# Mutating a minibinder against a bacterial ACT domain-containing protein

The binder covered a surface of a bacterial ACT domain-containing protein made up of an exposed strand edge, the loop that followed it, and a neighbouring helix and strand. All structures and changes in binding described here were computed, not measured.

Target sequence: MAVKQISVLLGNVPGSFAKLTHILDSEDISTKAVSAASTAEDSTVRLVVNDPERAAAILKSFNFKIEVTPVLAVEVPLHAGGMNAILKPLSKAEINIHYLYTTINRIGKETILIIGVDKLEEAKKILTQNWINLIYDEIYSIP

Starting binder sequence: GEEELLEAAKARVKDFLSLMKEYNIPEFEFVLYVPLPDGTVYVYANIEKIGDGYKVVLEVKRN

Folding the sequences together gives this model.
């Protein structure tokens, strides 16, 4: 069991990110986590939303090129100590971390870390063995 | 307010940058927000490995 991430290829078309966010808003799809840093070349927006299956269907209907990818989500205090408790066991197990991003958090609140890894099932075992709180479907209904 | 949010984001960048260097993490993004009477303010932070260094971008947006 893993969190569903939607990856949207934007191709650096002007206004495409604004179009993406507008469509999600108009369809009442709530974004829980977003990785939206783009370069001058190609960009991929990574999303965790409240209804990933409906969001995927909607985005496909607007001809966005998308991919649904399993990712890890962990509940962690967003400070050096909490982060190190996640990163150290994964590094020791030689799991490659491709990217990290967080839920969209009100200042001063707990956060959920989204982790893209090469060996997802192995990473889940390592984190569970290290008493890390994995988040599954709960992420879709956070406030 | 906005200045507090931006300072919080900068402090987190400093903390996470050293961890990213230690564990060779290529990319980390986070978003913080604060609701204000005239709208919600968001800070989008991106830390990305570029060659032997890291590029940090902070972007403030209002809703």
């Amino acid at each position: 069991m893993a969190v569903k991430q939607i990856s949207v290829l934007l191709g650096n078309v002007p206004g495409s990110f604004a179009k993406l966010t507008h469509i999600l808003d108009s369809e009442d799809i709530s974004t829980k986590a977003v990785s939206a840093a783009s370069t001058a070349e190609d960009s991929t927006v990574r999303l965790v939303v409240n209804d990933p299956e409906r969001a995927a269907a909607i985005l496909k209907s607007f001809n966005f090129k998308i991919e649904v990818t399993p990712v890890l989500a962990v509940e962690v205090p967003l400070h050096a100590g909490g982060m190190n408790a996640i990163l150290k066991p994964l590094s020791k197990a030689e799991i490659n971390i491709h990217y990290l991003y967080t839920t969209i958090n009100r200042i001063g609140k707990e956060t959920i870390l989204i982790i893209g890894v090469d060996k997802l099932e192995e990473a889940k075992k390592i984190l569970t063995q290290n008493w890390i709180n994995l988040i599954y479907d709960e992420i879709y209904s956070i406030p | 307010g906005e200045e507090e949010l931006l300072e919080a984001a900068k402090a987190r960048v400093k903390d996470f940058l050293s961890l990213m260097k230690e564990y060779n993490i290529p990319e980390f993004e986070f978003v913080l927000y604060v609701p204000l009477p005239d709208g919600t303010v968001y800070v989008y932070a991106n830390i990305e490995k570029i060659g032997d260094g890291y590029k940090v971008v902070l972007e403030v947006k209002r809703n």

The first strand of the 63-residue binder formed backbone hydrogen bonds with target L100, T102, N105 and I107, while its helix lay against target M83, N84 and L87. Each step made one mutation in the best design so far.

## Step 1: L32S

Binder L32, in the first strand, only grazed target N105. The predicted verdict on L32S was a severely impaired binder, and leucine stayed. The complex could not be modelled reliably. Since leucine made so little contact, the small, polar serine may have undermined the binder's own fold.

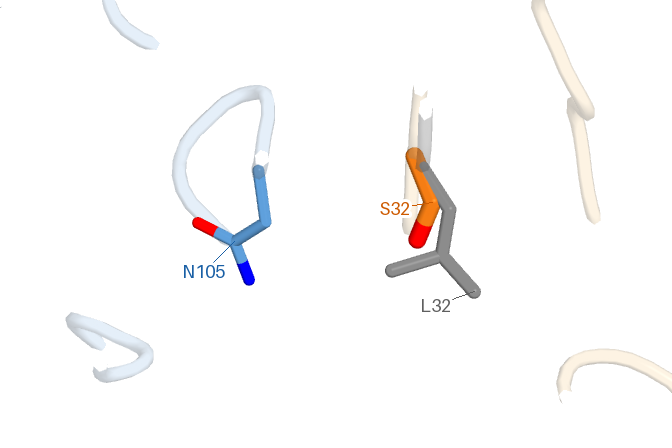
L32S beside target N105, with the old side chain gray, the new one orange and the target residue blue. In every panel, a dashed line is a polar contact in that particular model; some don't hold up in repeat predictions, and the text doesn't count them.

## Step 2: D15E

Binder D15, in the helix, had no lasting target contact. With D15E in place, predicted binding was stronger than for the starting design, and the mutation was kept. Glutamate brushed target M83, and packing shifted elsewhere, with binder E4 meeting target I107 and binder L19 trading target A80 for L87. The benefit may have come from this adjustment or from glutamate's greater preference for helices.

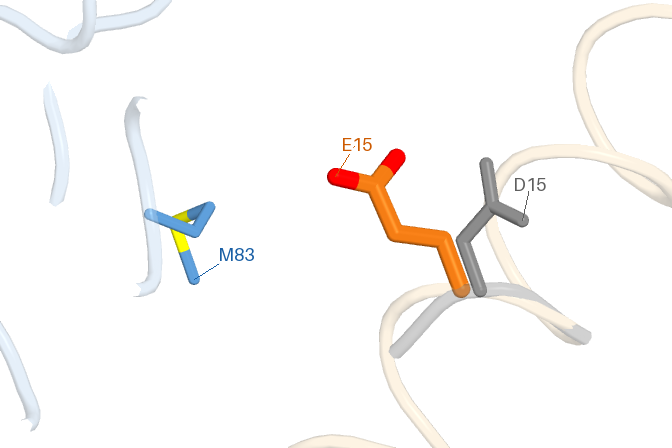
D15E beside target M83.

## Step 3: L32M

Binder L32, still grazing target N105, next became methionine. The variant was predicted to rank alongside the best design so far and was not kept. Methionine rested against target I107. Taken with the serine result, this suggested that the position needed hydrophobic bulk more than a particular shape.

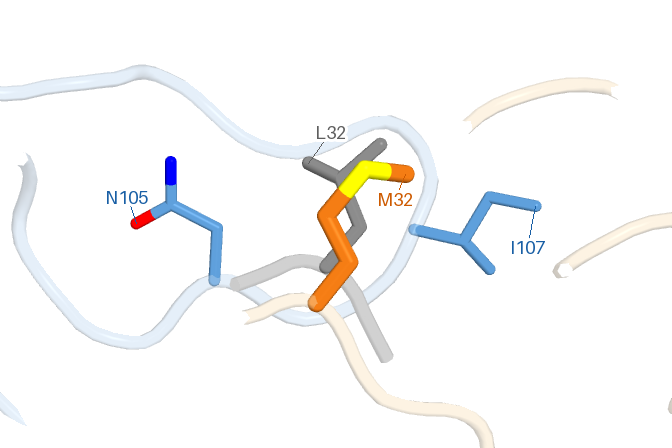
L32M with target N105 and I107.

## Step 4: Y33T

Binder Y33, in the first strand, lay across target I104, N105 and R106. Carrying Y33T, the binder was predicted to bind worse than the best design so far, so tyrosine stayed. Threonine preserved the strand pairing and hydrogen-bonded to the backbone of target N105, but this apparently could not replace the ring's broad packing.

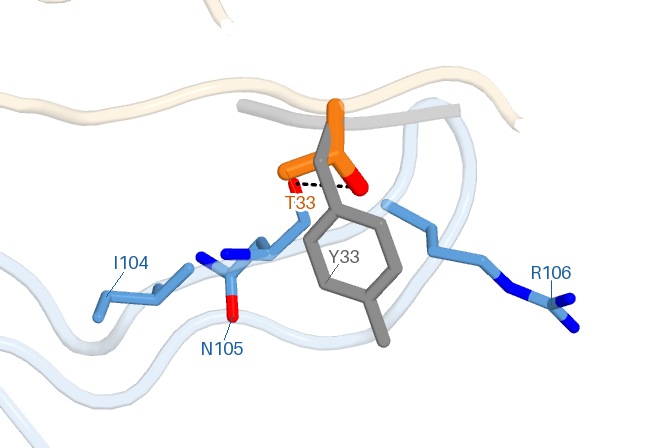
Y33T with target I104, N105 and R106.

## Step 5: V34A

Binder V34, next along the strand, leaned on target I107. The V34A form performed worse in the prediction than the best design so far and was dropped. Alanine made no steady contact, and binder E4 also left target I107, so reduced cover of that hydrophobic residue was a plausible cause.

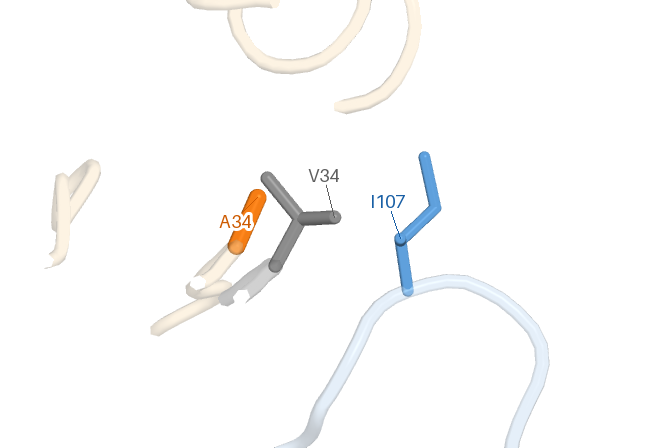
V34A beside target I107.

## Step 6: I25A

Binder I25, in the loop after the helix, nestled among target L87, I97 and L100. I25A was predicted to make the binder far looser than the best design so far and was rejected. No dependable bound arrangement emerged. Alanine was probably too small to fill this hydrophobic site.

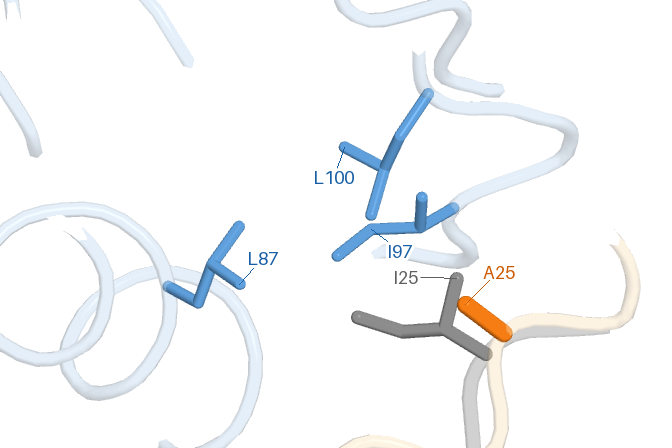
I25A with target L87, I97 and L100.

## Step 7: V34I

Binder V34, which contacted target I107, was enlarged by one carbon. The computed verdict on V34I was an impaired binder, and valine stayed. Isoleucine, like alanine, held no steady target contact, suggesting that the position was sensitive to size in both directions.

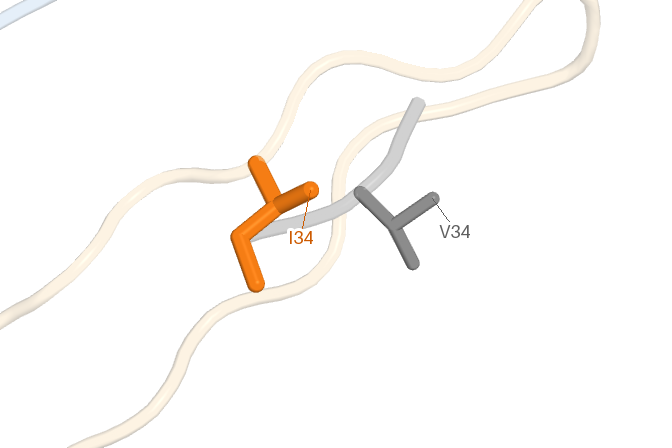
V34I, with the old binder overlaid on the new pose and no target residue near enough to draw.

## Step 8: E48Q

Binder E48, in the second strand, lightly touched target S38 and T39. With E48Q in place, modelled binding was stronger than for the best design so far, and the mutation joined D15E. Glutamine only skimmed target A37 and S38, while binder L32 replaced binder A8 against target I107. Removing a charge at the interface rim may have helped, although the contacts gave no clear explanation.

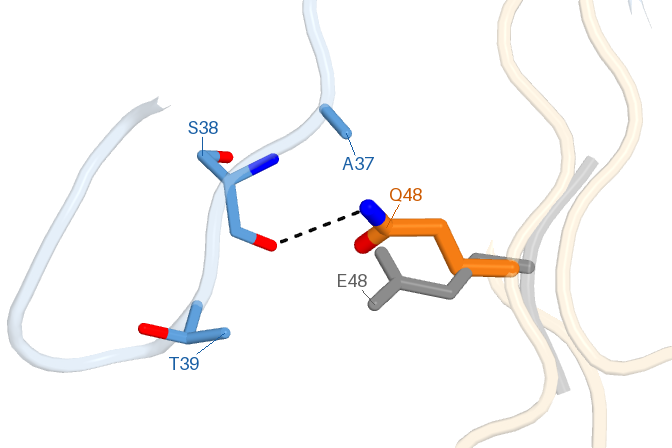
E48Q with target A37, S38 and T39.

## Step 9: P35D

Binder P35, late in the first strand, rested on target R106. With P35D, the binder was expected to rank level with the best design so far, and proline stayed. Aspartate formed a salt bridge with that arginine, perhaps only repaying the lost packing and the cost of taking water from both charges.

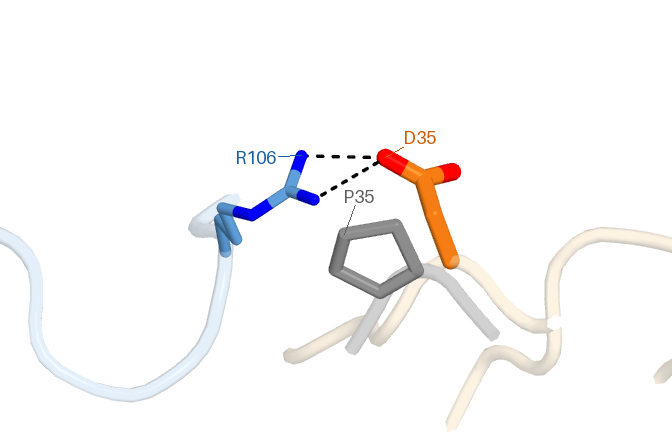
P35D beside target R106.

## Step 10: Y23Q

Binder Y23, in the helix, hydrogen-bonded to target N84 and pressed against N84, L87, K88 and S91. Carrying Y23Q, the binder bound worse in the model than the best design so far and was set aside. Glutamine hydrogen-bonded to target N84 and S91 but lacked the ring's packing, which probably mattered more.

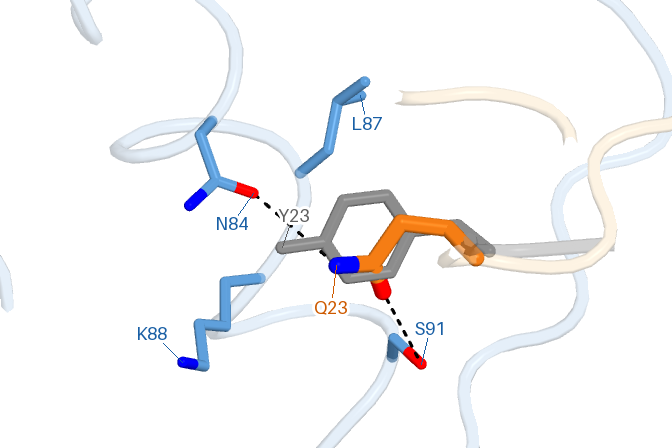
Y23Q with target N84, L87, K88 and S91.

## Step 11: K61E

Binder K61, in the third strand, scarcely reached target F17. The K61E form was predicted to perform on a par with the best design so far and was not adopted. Glutamate had no lasting target contact, so the charge reversal probably lay too far out to matter.

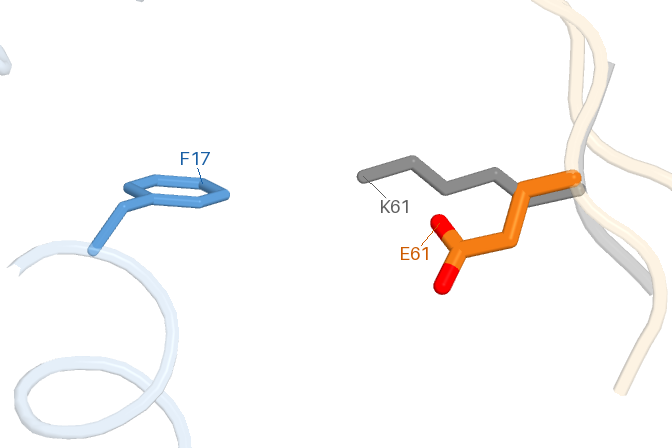
K61E beside target F17.

## Step 12: K61T

Binder K61, with its glancing contact to target F17, then became threonine. Predicted binding was neither tighter nor looser than for the best design so far, and lysine stayed. Threonine also made no steady contact, and the shifts elsewhere apparently had little net effect.

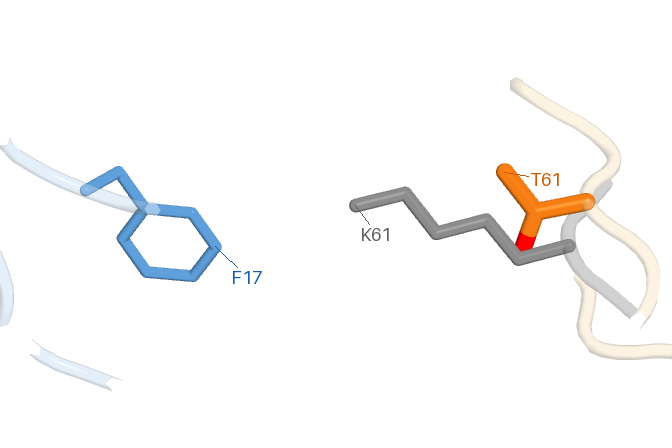
K61T beside target F17.

## Step 13: P26L

Binder P26, in the loop before the first strand, sat against target H98. The predicted verdict on P26L was a greatly impaired binder, and proline stayed. Leucine hardly reached the histidine, and the binder helix shifted its contacts. Proline's rigid ring may have held the loop so that helix and strand could fit the target together.

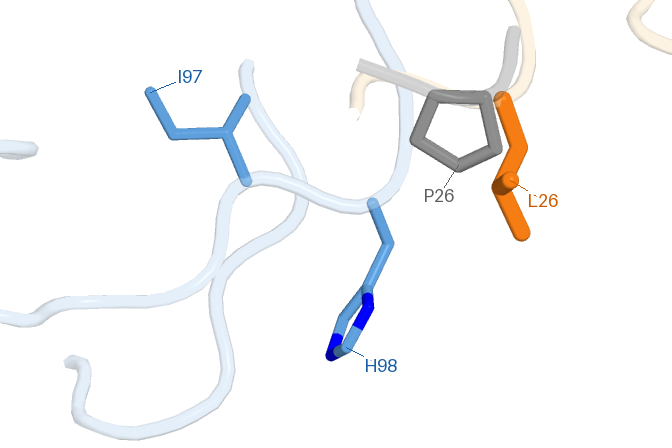
P26L with target I97 and H98.

## Step 14: E29A

Binder E29, in the first strand, paired with target L100 and T102 and hydrogen-bonded to target S35 and the backbone of A36 and A37. With E29A in place, predicted binding was stronger than for the best design so far, and the mutation was kept. Alanine retained the strand pairing and packing against target S35, while binder N46 gained a hydrogen bond to the backbone of target A36. Burying glutamate's charge may have cost more than its hydrogen bonds returned.

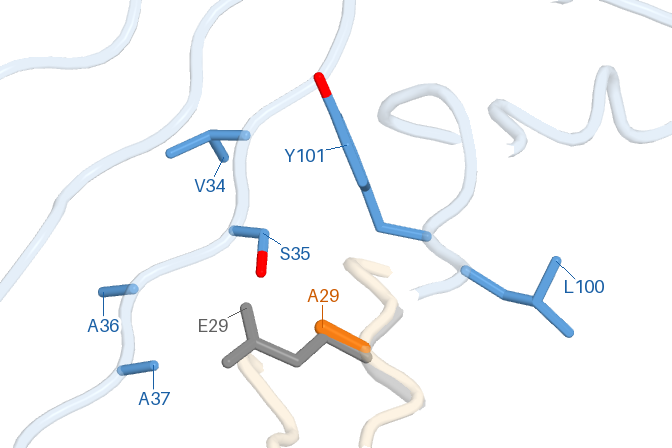
E29A with target V34, S35, A36, A37, L100 and Y101.

## Step 15: L19F

Binder L19, in the helix, lay against target M83 and L87. With L19F, the binder's computed rank was about that of the best design so far, and leucine stayed. Phenylalanine met the same partners, while binder F28 traded target M83 and L113 for T102. The site seemed to absorb the ring by repacking.

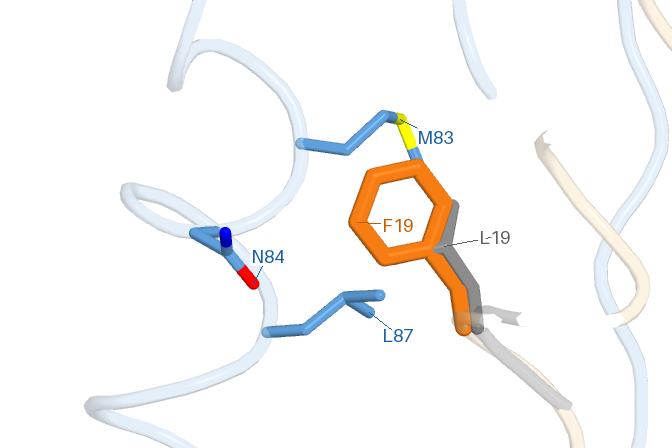
L19F with target M83, N84 and L87.

## Step 16: Q48E

Binder Q48, which skimmed target A37 and S38, was returned to glutamate. The Q48E form was predicted to perform worse than the best design so far, so glutamine stayed. Glutamate made no steady contact, and binder N46 lost its hydrogen bond to target A36. As in step 8, a negative charge appeared unfavorable here.

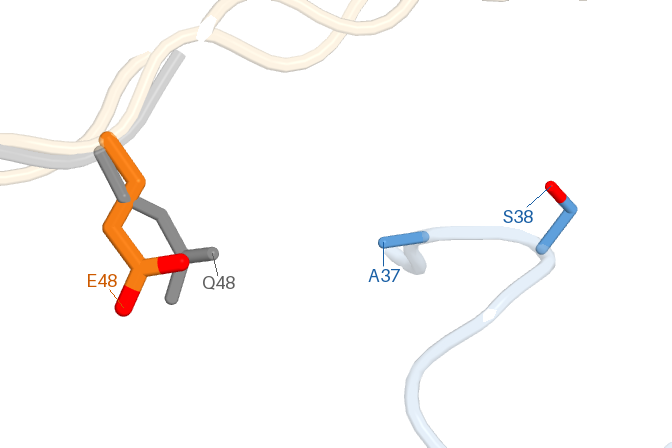
Q48E with target A37 and S38.

## The final design and what the target favored

The best design overall carried D15E, E29A and E48Q. It had a confidently modelled interface and was predicted to bind far better than the start.

Final binder sequence: GEEELLEAAKARVKEFLSLMKEYNIPEFAFVLYVPLPDGTVYVYANIQKIGDGYKVVLEVKRN

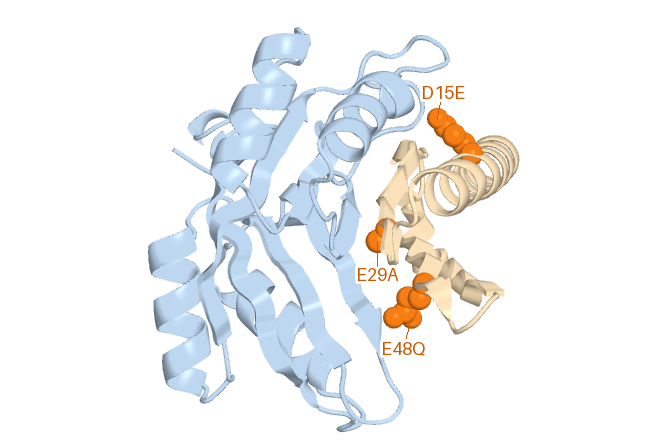
The final complex, with the target pale blue, the binder pale orange and the side chains that differ from the start as orange spheres.

The predictions favored a binder strand paired along target L100 to I107, with close packing at both ends. At one end, binder Y23 supplied an aromatic ring against the target helix, binder I25 filled a hydrophobic site, and binder P26 offered a rigid ring to target H98. At the other, the target loop was best served by aromatic Y33 and compact, branched V34 on the binder, with leucine or methionine at position 32.

Elsewhere on the binder, the predictions preferred glutamate to aspartate at 15, alanine at 29 and glutamine at 48, while accepting leucine or phenylalanine at 19 and either charge at 61. They argued against shrinking hydrophobic side chains, enlarging V34, replacing P26 with leucine, trading aromatic packing for hydrogen bonds, and placing glutamate at 29 or 48, beside target S35 to S38.